# Editing a minibinder against phage tail assembly chaperone G

The target was phage tail assembly chaperone G from Turicibacter.

Target sequence: MELILNNTTYQSKRIVGSVYDSYCEKMDYITKTQEEEKRGWNKDDMAIMREFLVEYYNNQFTATDLYEQLSIDELIVQFMGVQVEIEKNINSRLEVLAKK

Starting binder: SEKKKLKKKIKQLIKALEKYMPNSWVYKFLKKRAKKLLESEEDDEEFIAKLQQLVKILIGLLDMVDPDVAEEIANQ

This is the structural model for those sequences.
Amino acid sequence: MELILNNTTYQSKRIVGSVYDSYCEKMDYITKTQEEEKRGWNKDDMAIMREFLVEYYNNQFTATDLYEQLSIDELIVQFMGVQVEIEKNINSRLEVLAKK
Amino acid sequence: SEKKKLKKKIKQLIKALEKYMPNSWVYKFLKKRAKKLLESEEDDEEFIAKLQQLVKILIGLLDMVDPDVAEEIANQ
């Protein structure tokens, strides 16, 4: 994945098992707490998303950089876009394995 | 109306995303939220902002898998 901050383009690291596990834990926590509290996005959700993205981009920027430079909508798209990247990787591998 | 246009866009975006990720957790999560907003009869500024936010999120995700369709719907 790519992220542009202040005209600099950053590349995310590969989605290996540790990245996948970290993302699933955070996404699961955010969505479960939203359902239990019957609420939408809040600042605690945003902080969790920023924490993950900093790690996912190899600490090339900080959570403060994301807080100051991304809108809430852009932050959510970036975080949910990780799920899209995971599924692209899974579907590509399943297509290779399904060939006879 | 603005509300009507936003709800129409949400329906189009959910249908387009289904083509690419019908079984994804993200798609199912967003579809469930879209259904609640689409069924609502609210029309205040806070509700319109929720619709606008959902449209932006859906366009951003669709752009990752089908940028041409995302642009087409964004320009409606």

All structures and effects reported here were computed by prediction, and none was measured.

## The binder's helix 2 and the loop before it

The first trial, Leu30Glu in helix 2, left predicted binding about the same. Leucine had rested against the target's Met80, whereas glutamate only grazed Met80 and Trp41. Elsewhere the binder's Ser24 and Trp25 gained contacts and its Gln53 lost a hydrogen bond, so the changes may have balanced out. The starting design remained the parent sequence.

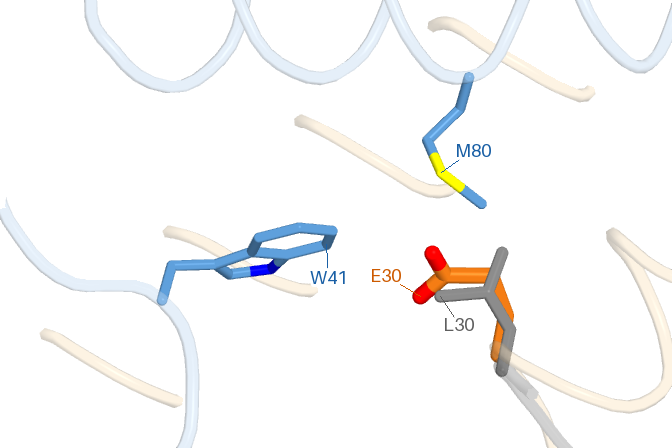
Leu30Glu near the target's Trp41 and Met80, with the old side chain in gray, the new one in orange and target residues in blue. The close-ups each come from a single predicted structure, whose polar contacts are dashed; only those that persist from model to model count as bonds in the text.

Met21Tyr in the loop, together with Val26Thr in helix 2, made predicted binding weaker. Met21 had touched the target's Val84, and Val26 its Met80 and Gln83. The variant could not be placed reliably on the target. Either a bulky ring or a hydroxyl beside nonpolar surface could have been responsible.

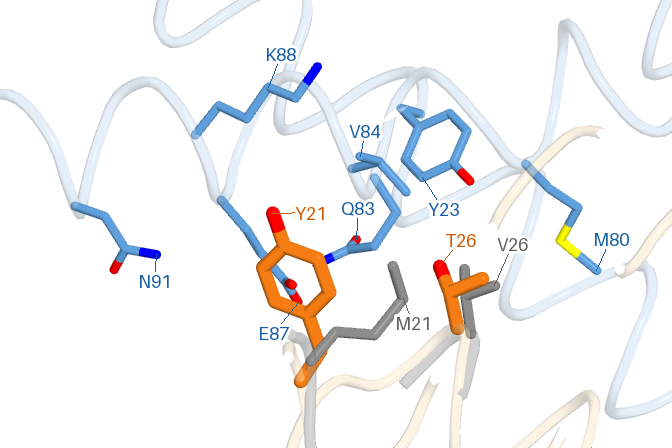
Val26Thr and Met21Tyr with target residues including Met80, Gln83, Val84 and Glu87.

Trp25Met, in helix 2, was expected to enhance affinity greatly. Tryptophan had lain against the target's Met27 and Thr31, while methionine met Met27 and Asp28. The binder's Met21 and Ser24 now reached the target's Gln83, and Val26 reached Met27. A slimmer, flexible side chain probably let this whole stretch settle closer. This variant became the parent sequence.

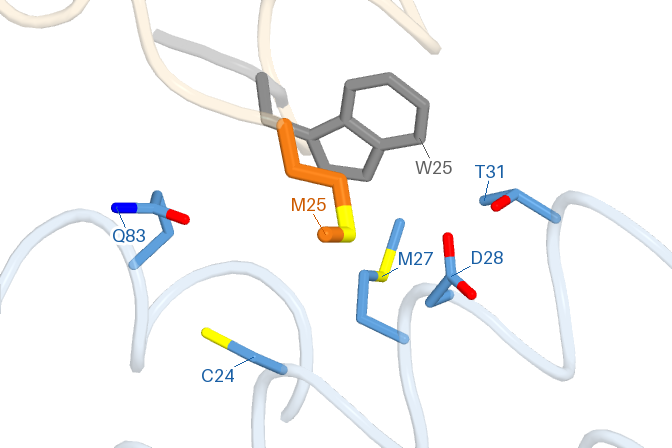
Trp25Met with the target's Cys24, Met27, Asp28, Thr31 and Gln83.

## The binder's helix 3

With Met64Lys, predicted binding was essentially unchanged, and the edit was not kept. Lysine preserved methionine's contacts with the target's Gly81 and Val84, though a backbone hydrogen bond to Lys88 disappeared. Its long, flexible carbon chain could plausibly stand in for methionine's.

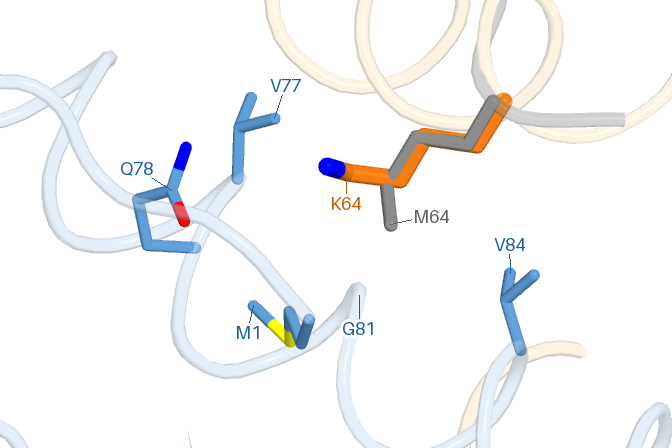
Met64Lys with target residues including Val77, Gly81 and Val84.

The pair Gln53Ile and Met64Phe was predicted to destabilize the complex severely. Isoleucine could not make Gln53's hydrogen bond to the target's Asp73 and found no lasting partner. Phenylalanine touched the target's Val77 and Gly81, giving up Val84 and Lys88. Binder residues 21, 24 and 25 also lost contacts, suggesting a wider shift that could not be assigned to either edit alone.

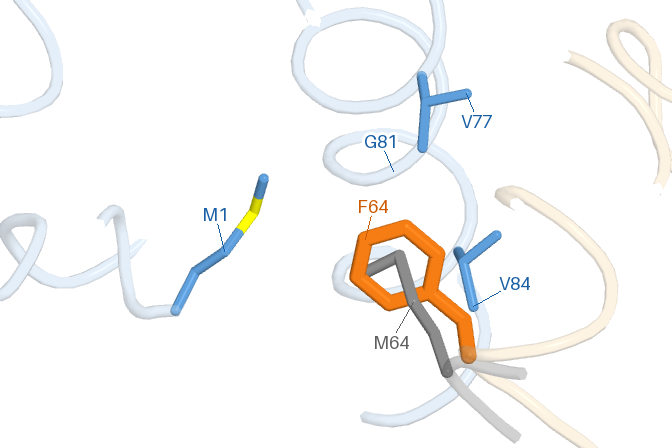
Met64Phe with the target's Met1, Val77, Gly81 and Val84.

## Around the target's Met80 and Gln83

Predicted binding was much weaker with Leu30Ala. Alanine no longer held leucine's contact with the target's Met80. The binder's Met21 and Ser24 left Gln83, and Met25 moved from Asp28 toward Gln83 and Glu87. A methyl group was probably too short to keep helix 2 seated. The longer glutamate had been tolerated here, although in a binder that still carried Trp25.

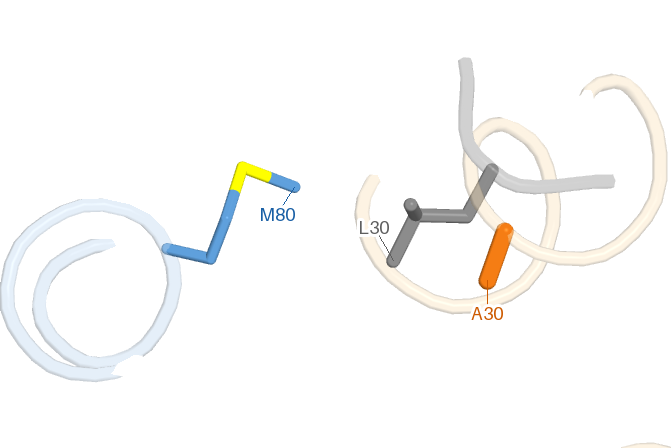
Leu30Ala beside the target's Met80.

Combining Ser24Gly in the loop with Lys32Leu in helix 2 was expected to reduce affinity. Serine had leaned on the target's Gln83, while glycine only brushed Gln83 and Glu87. Uncharged leucine lost Lys32's salt bridge to the target's Glu35 and made no stable contact instead. The missing charge, a looser loop or both may have mattered.

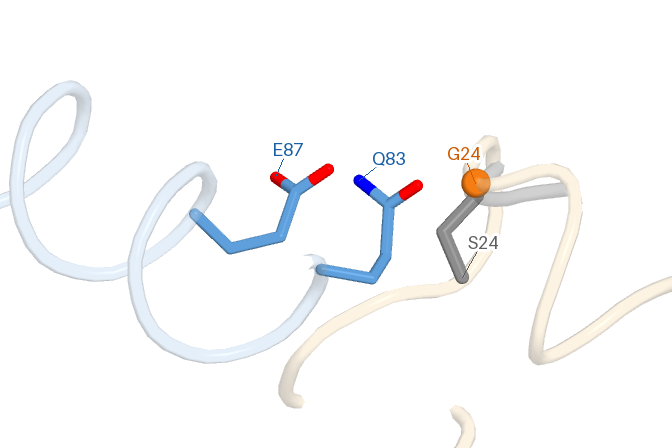
Ser24Gly near the target's Gln83 and Glu87.

Val26Phe with Phe29Met, both in helix 2, was predicted to destabilize the complex markedly. Val26 had sat among the target's Met27, Met80 and Gln83, and Phe29 among Met27, Thr31, Trp41 and Met80. No dependable binding arrangement emerged. Both replacements were hydrophobic, which suggested that shape mattered too: a ring might crowd position 26, and a thin chain might underfill position 29.

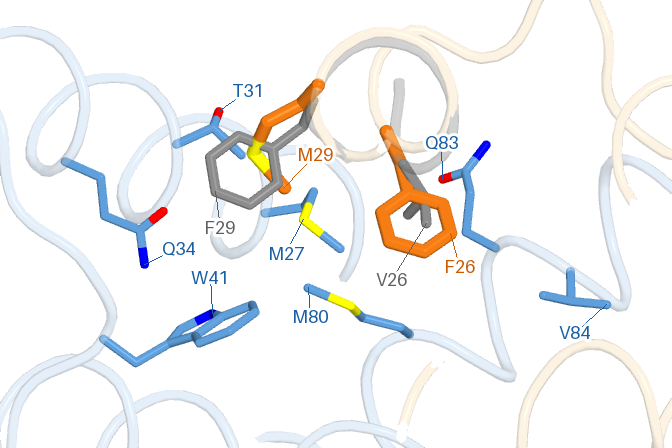
Val26Phe and Phe29Met with target residues including Met27, Thr31, Trp41, Met80 and Gln83.

The next trial paired Phe29Met with Arg33Met, and predicted binding was far weaker. These helix 2 edits removed the ring beside the target's Trp41 and Met80 and the side chain that hydrogen bonded to its Gln34. The binder's position became uncertain. Phe29Met, shared with the previous trial, was a suspect but had not been tested alone.

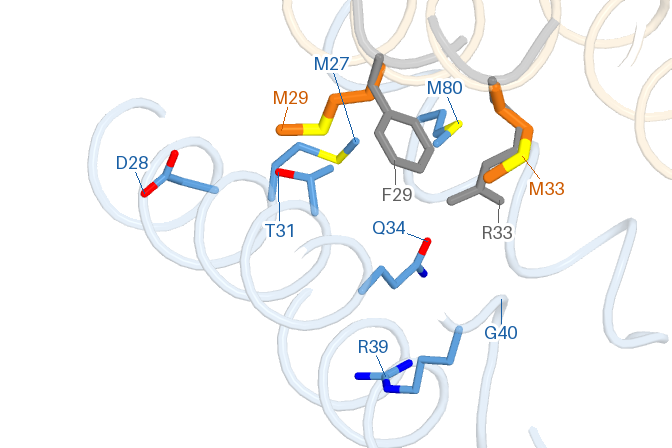
Phe29Met and Arg33Met, with the variant overlaid on the earlier design's pose, near target residues including Met27, Thr31, Gln34 and Met80.

Leu61Gln, in helix 3, was expected to reduce affinity sharply. Leucine had pressed against the target's Met80, and the variant had no well-defined placement. A polar amide probably suited this greasy surface poorly, since burying it would cost hydrogen bonds to water.

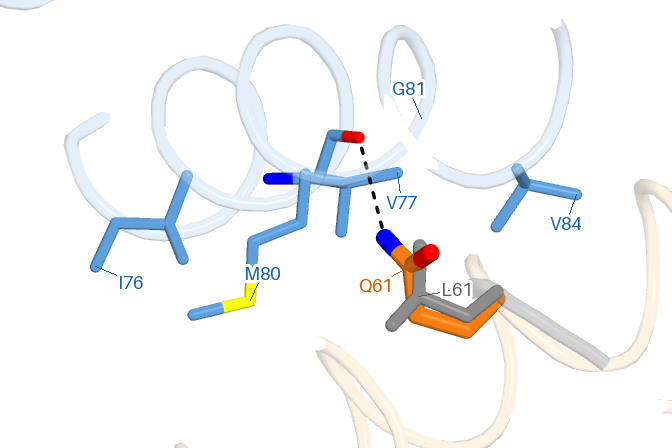
Leu61Gln with the target's Ile76, Val77, Met80, Gly81 and Val84.

Met21Pro in the loop and Ile57Thr in helix 3 together left predicted binding much weaker. Met21 had spanned the target's Gln83, Val84 and Glu87, and Ile57 had covered Ile76 and Val77. The new contacts could not be established with confidence. Proline may have constrained the loop, or the smaller, more polar threonine may have covered its hydrophobic patch poorly.

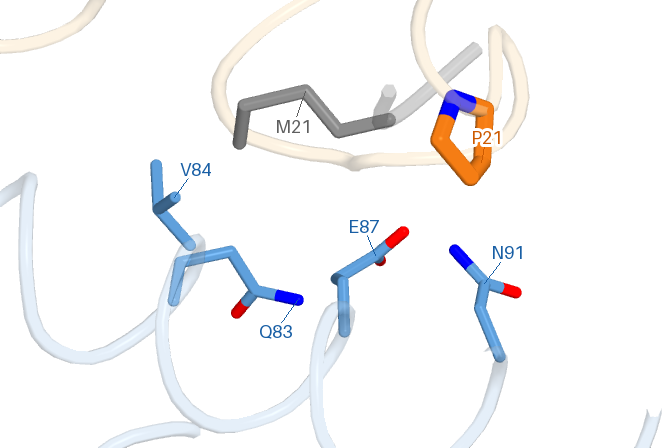
Met21Pro with the target's Gln83, Val84, Glu87 and Asn91.

Leu30His was predicted to destabilize the complex strongly. Leucine's contact with the target's Met80 gave way to an unreliable model of the interface. Polarity alone seemed an incomplete explanation, given the earlier glutamate result, so the rigid ring may have fitted badly.

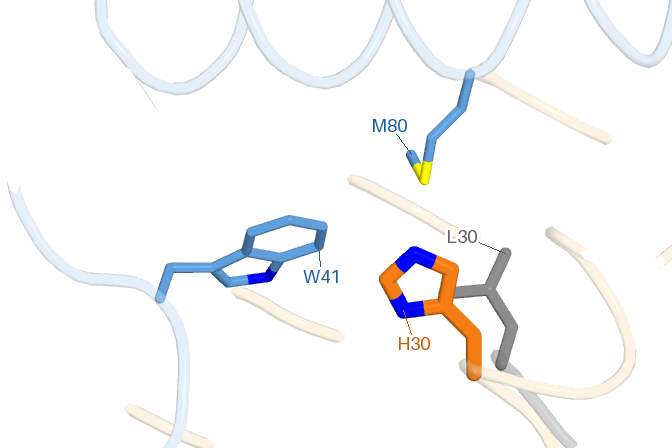
Leu30His near the target's Trp41 and Met80.

For Leu30Val with Met64Ala, affinity was expected to fall steeply. Both edits shortened side chains, one facing the target's Met80 and the other its Gly81 and Val84, and the binder could not be confidently positioned. Lost reach would fit the result for Leu30Ala, although either edit could have contributed.

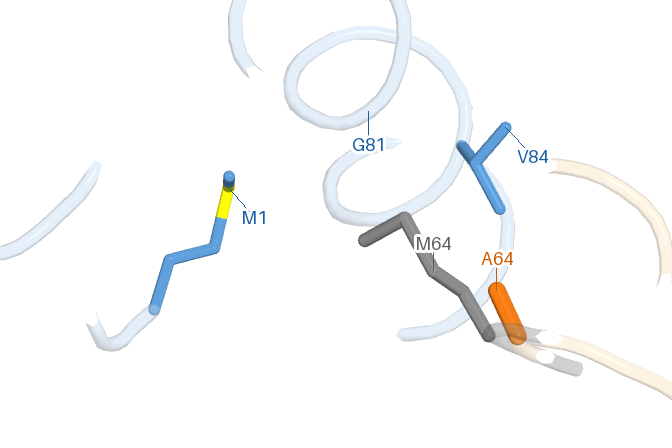
Met64Ala with the target's Met1, Gly81 and Val84.

## Near the target's Glu35 and Asp73

Lys32Arg in helix 2 and Lys56Val in helix 3 made predicted binding stronger. Arginine kept the salt bridge to the target's Glu35, while valine replaced a salt bridge to Asp73 with simple packing against that residue. The binder's Phe29 traded the target's Met27 for Glu35, and Arg33 gained a hydrogen bond to the backbone of the target's Arg39. Helix 2 may have seated better, but neither edit could be credited alone. Both were carried into the new parent sequence.

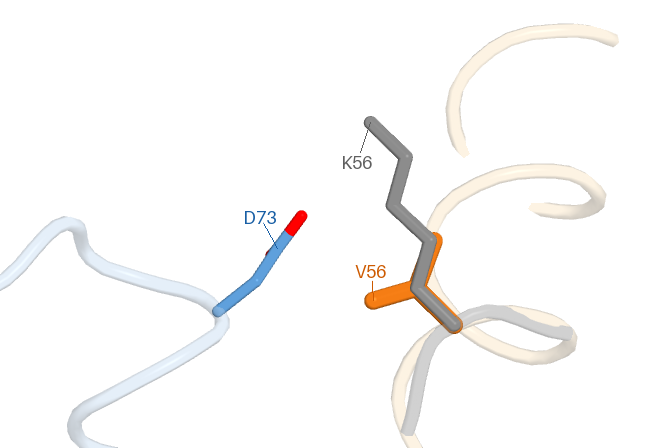
Lys56Val beside the target's Asp73.

Arg33Gln with Gln53Leu was predicted to have little effect on the stability of the complex, and neither was kept. Glutamine at 33 lost the hydrogen bonds to the target's Gln34 and Arg39 and only skimmed Glu35. Leucine at 53 lay against Asp73 instead of hydrogen bonding to it. These bonds appeared dispensable, unless the edits offset each other.

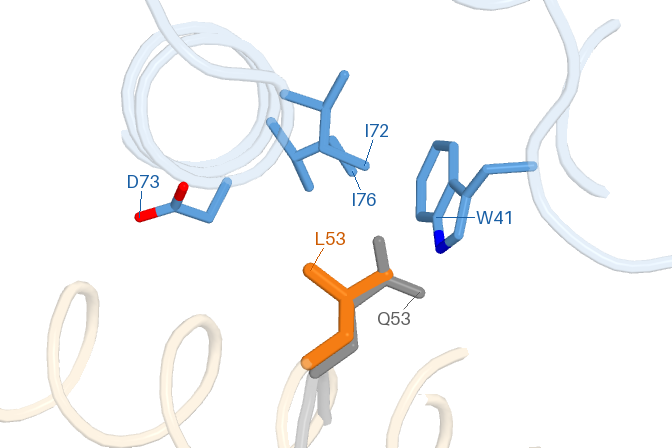
Gln53Leu with the target's Trp41, Ile72, Asp73 and Ile76.

Expected affinity stayed about level with Lys50Glu in helix 3, so the parent sequence stood. Neither residue made a persistent contact with the target, which probably explained why reversing the charge mattered so little.

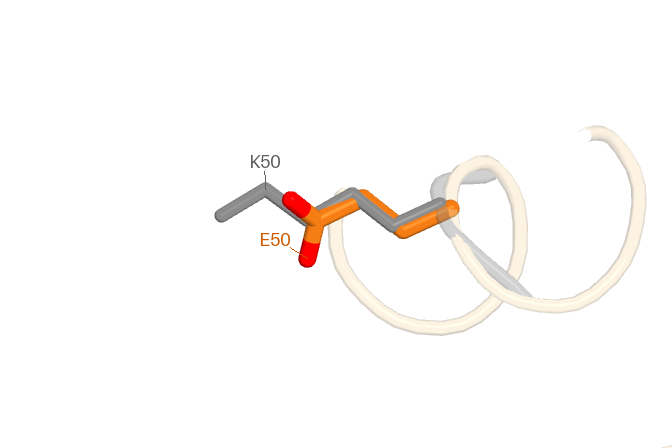
Lys50Glu, with no target residue near enough to be drawn.

## Beside the target's Trp41

Phe29Asn, in helix 2, made predicted binding far weaker. Asparagine formed a hydrogen bond to the target's Gln34 but gave up the ring's contacts with Thr31, Glu35, Trp41 and Met80. The binder's Met21 and Met25 also lost contacts. A small polar group apparently could not replace a broad nonpolar face.

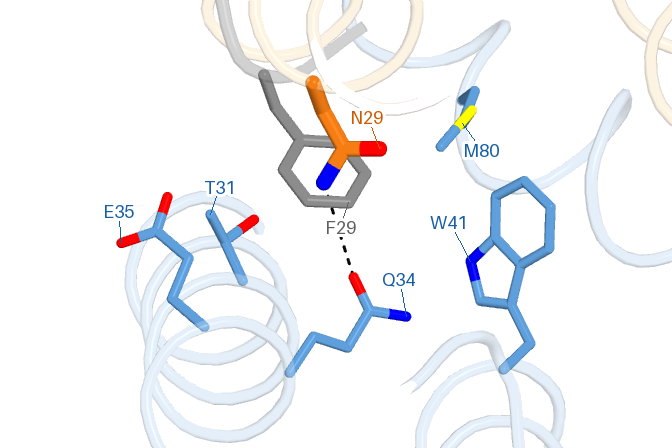
Phe29Asn with the target's Thr31, Gln34, Glu35, Trp41 and Met80.

## What the target wants from a binder

The best design carried Trp25Met, Lys32Arg and Lys56Val. Its interface was modelled confidently, and its predicted binding was much stronger than that of the starting binder.

Final binder: SEKKKLKKKIKQLIKALEKYMPNSMVYKFLKRRAKKLLESEEDDEEFIAKLQQLVVILIGLLDMVDPDVAEEIANQ

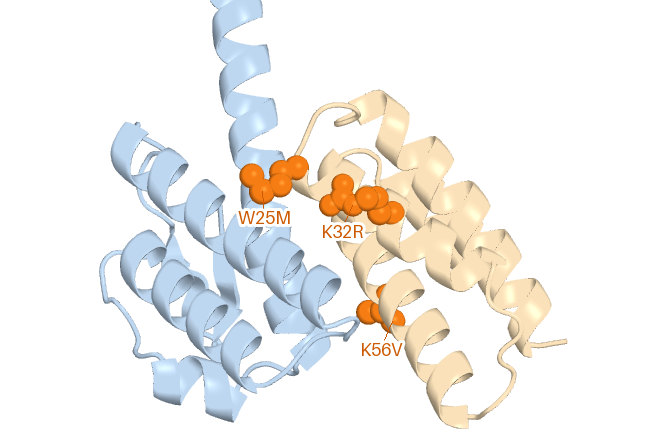
The final complex, with the target in pale blue, the binder in pale orange and side chains that differ from the start as orange spheres.

The predictions favored a closely fitted hydrophobic centre around the target's Met80, built from the binder's Val26, Phe29, Leu30 and Leu61. Position 29 did best with its aromatic ring, 30 with leucine's reach and 61 with a nonpolar side chain. At 25, flexible methionine was clearly preferred to tryptophan beside the target's Met27. Position 64 accepted a long, flexible chain, methionine or lysine, over the target's Gly81 and Val84. Keeping Met21, Ser24, Val26 and Ile57 also looked prudent, though they were changed only in pairs of edits.

Toward the edges, the predictions favored Arg32 opposite the target's Glu35 in combination with Val56 against its Asp73. Binder positions 33 and 53 tolerated glutamine and leucine together, and position 50 took either charge. The clearest things to avoid were polar amides at 29 or 61, alanine or histidine at 30, and giving up central packing for a hydrogen bond.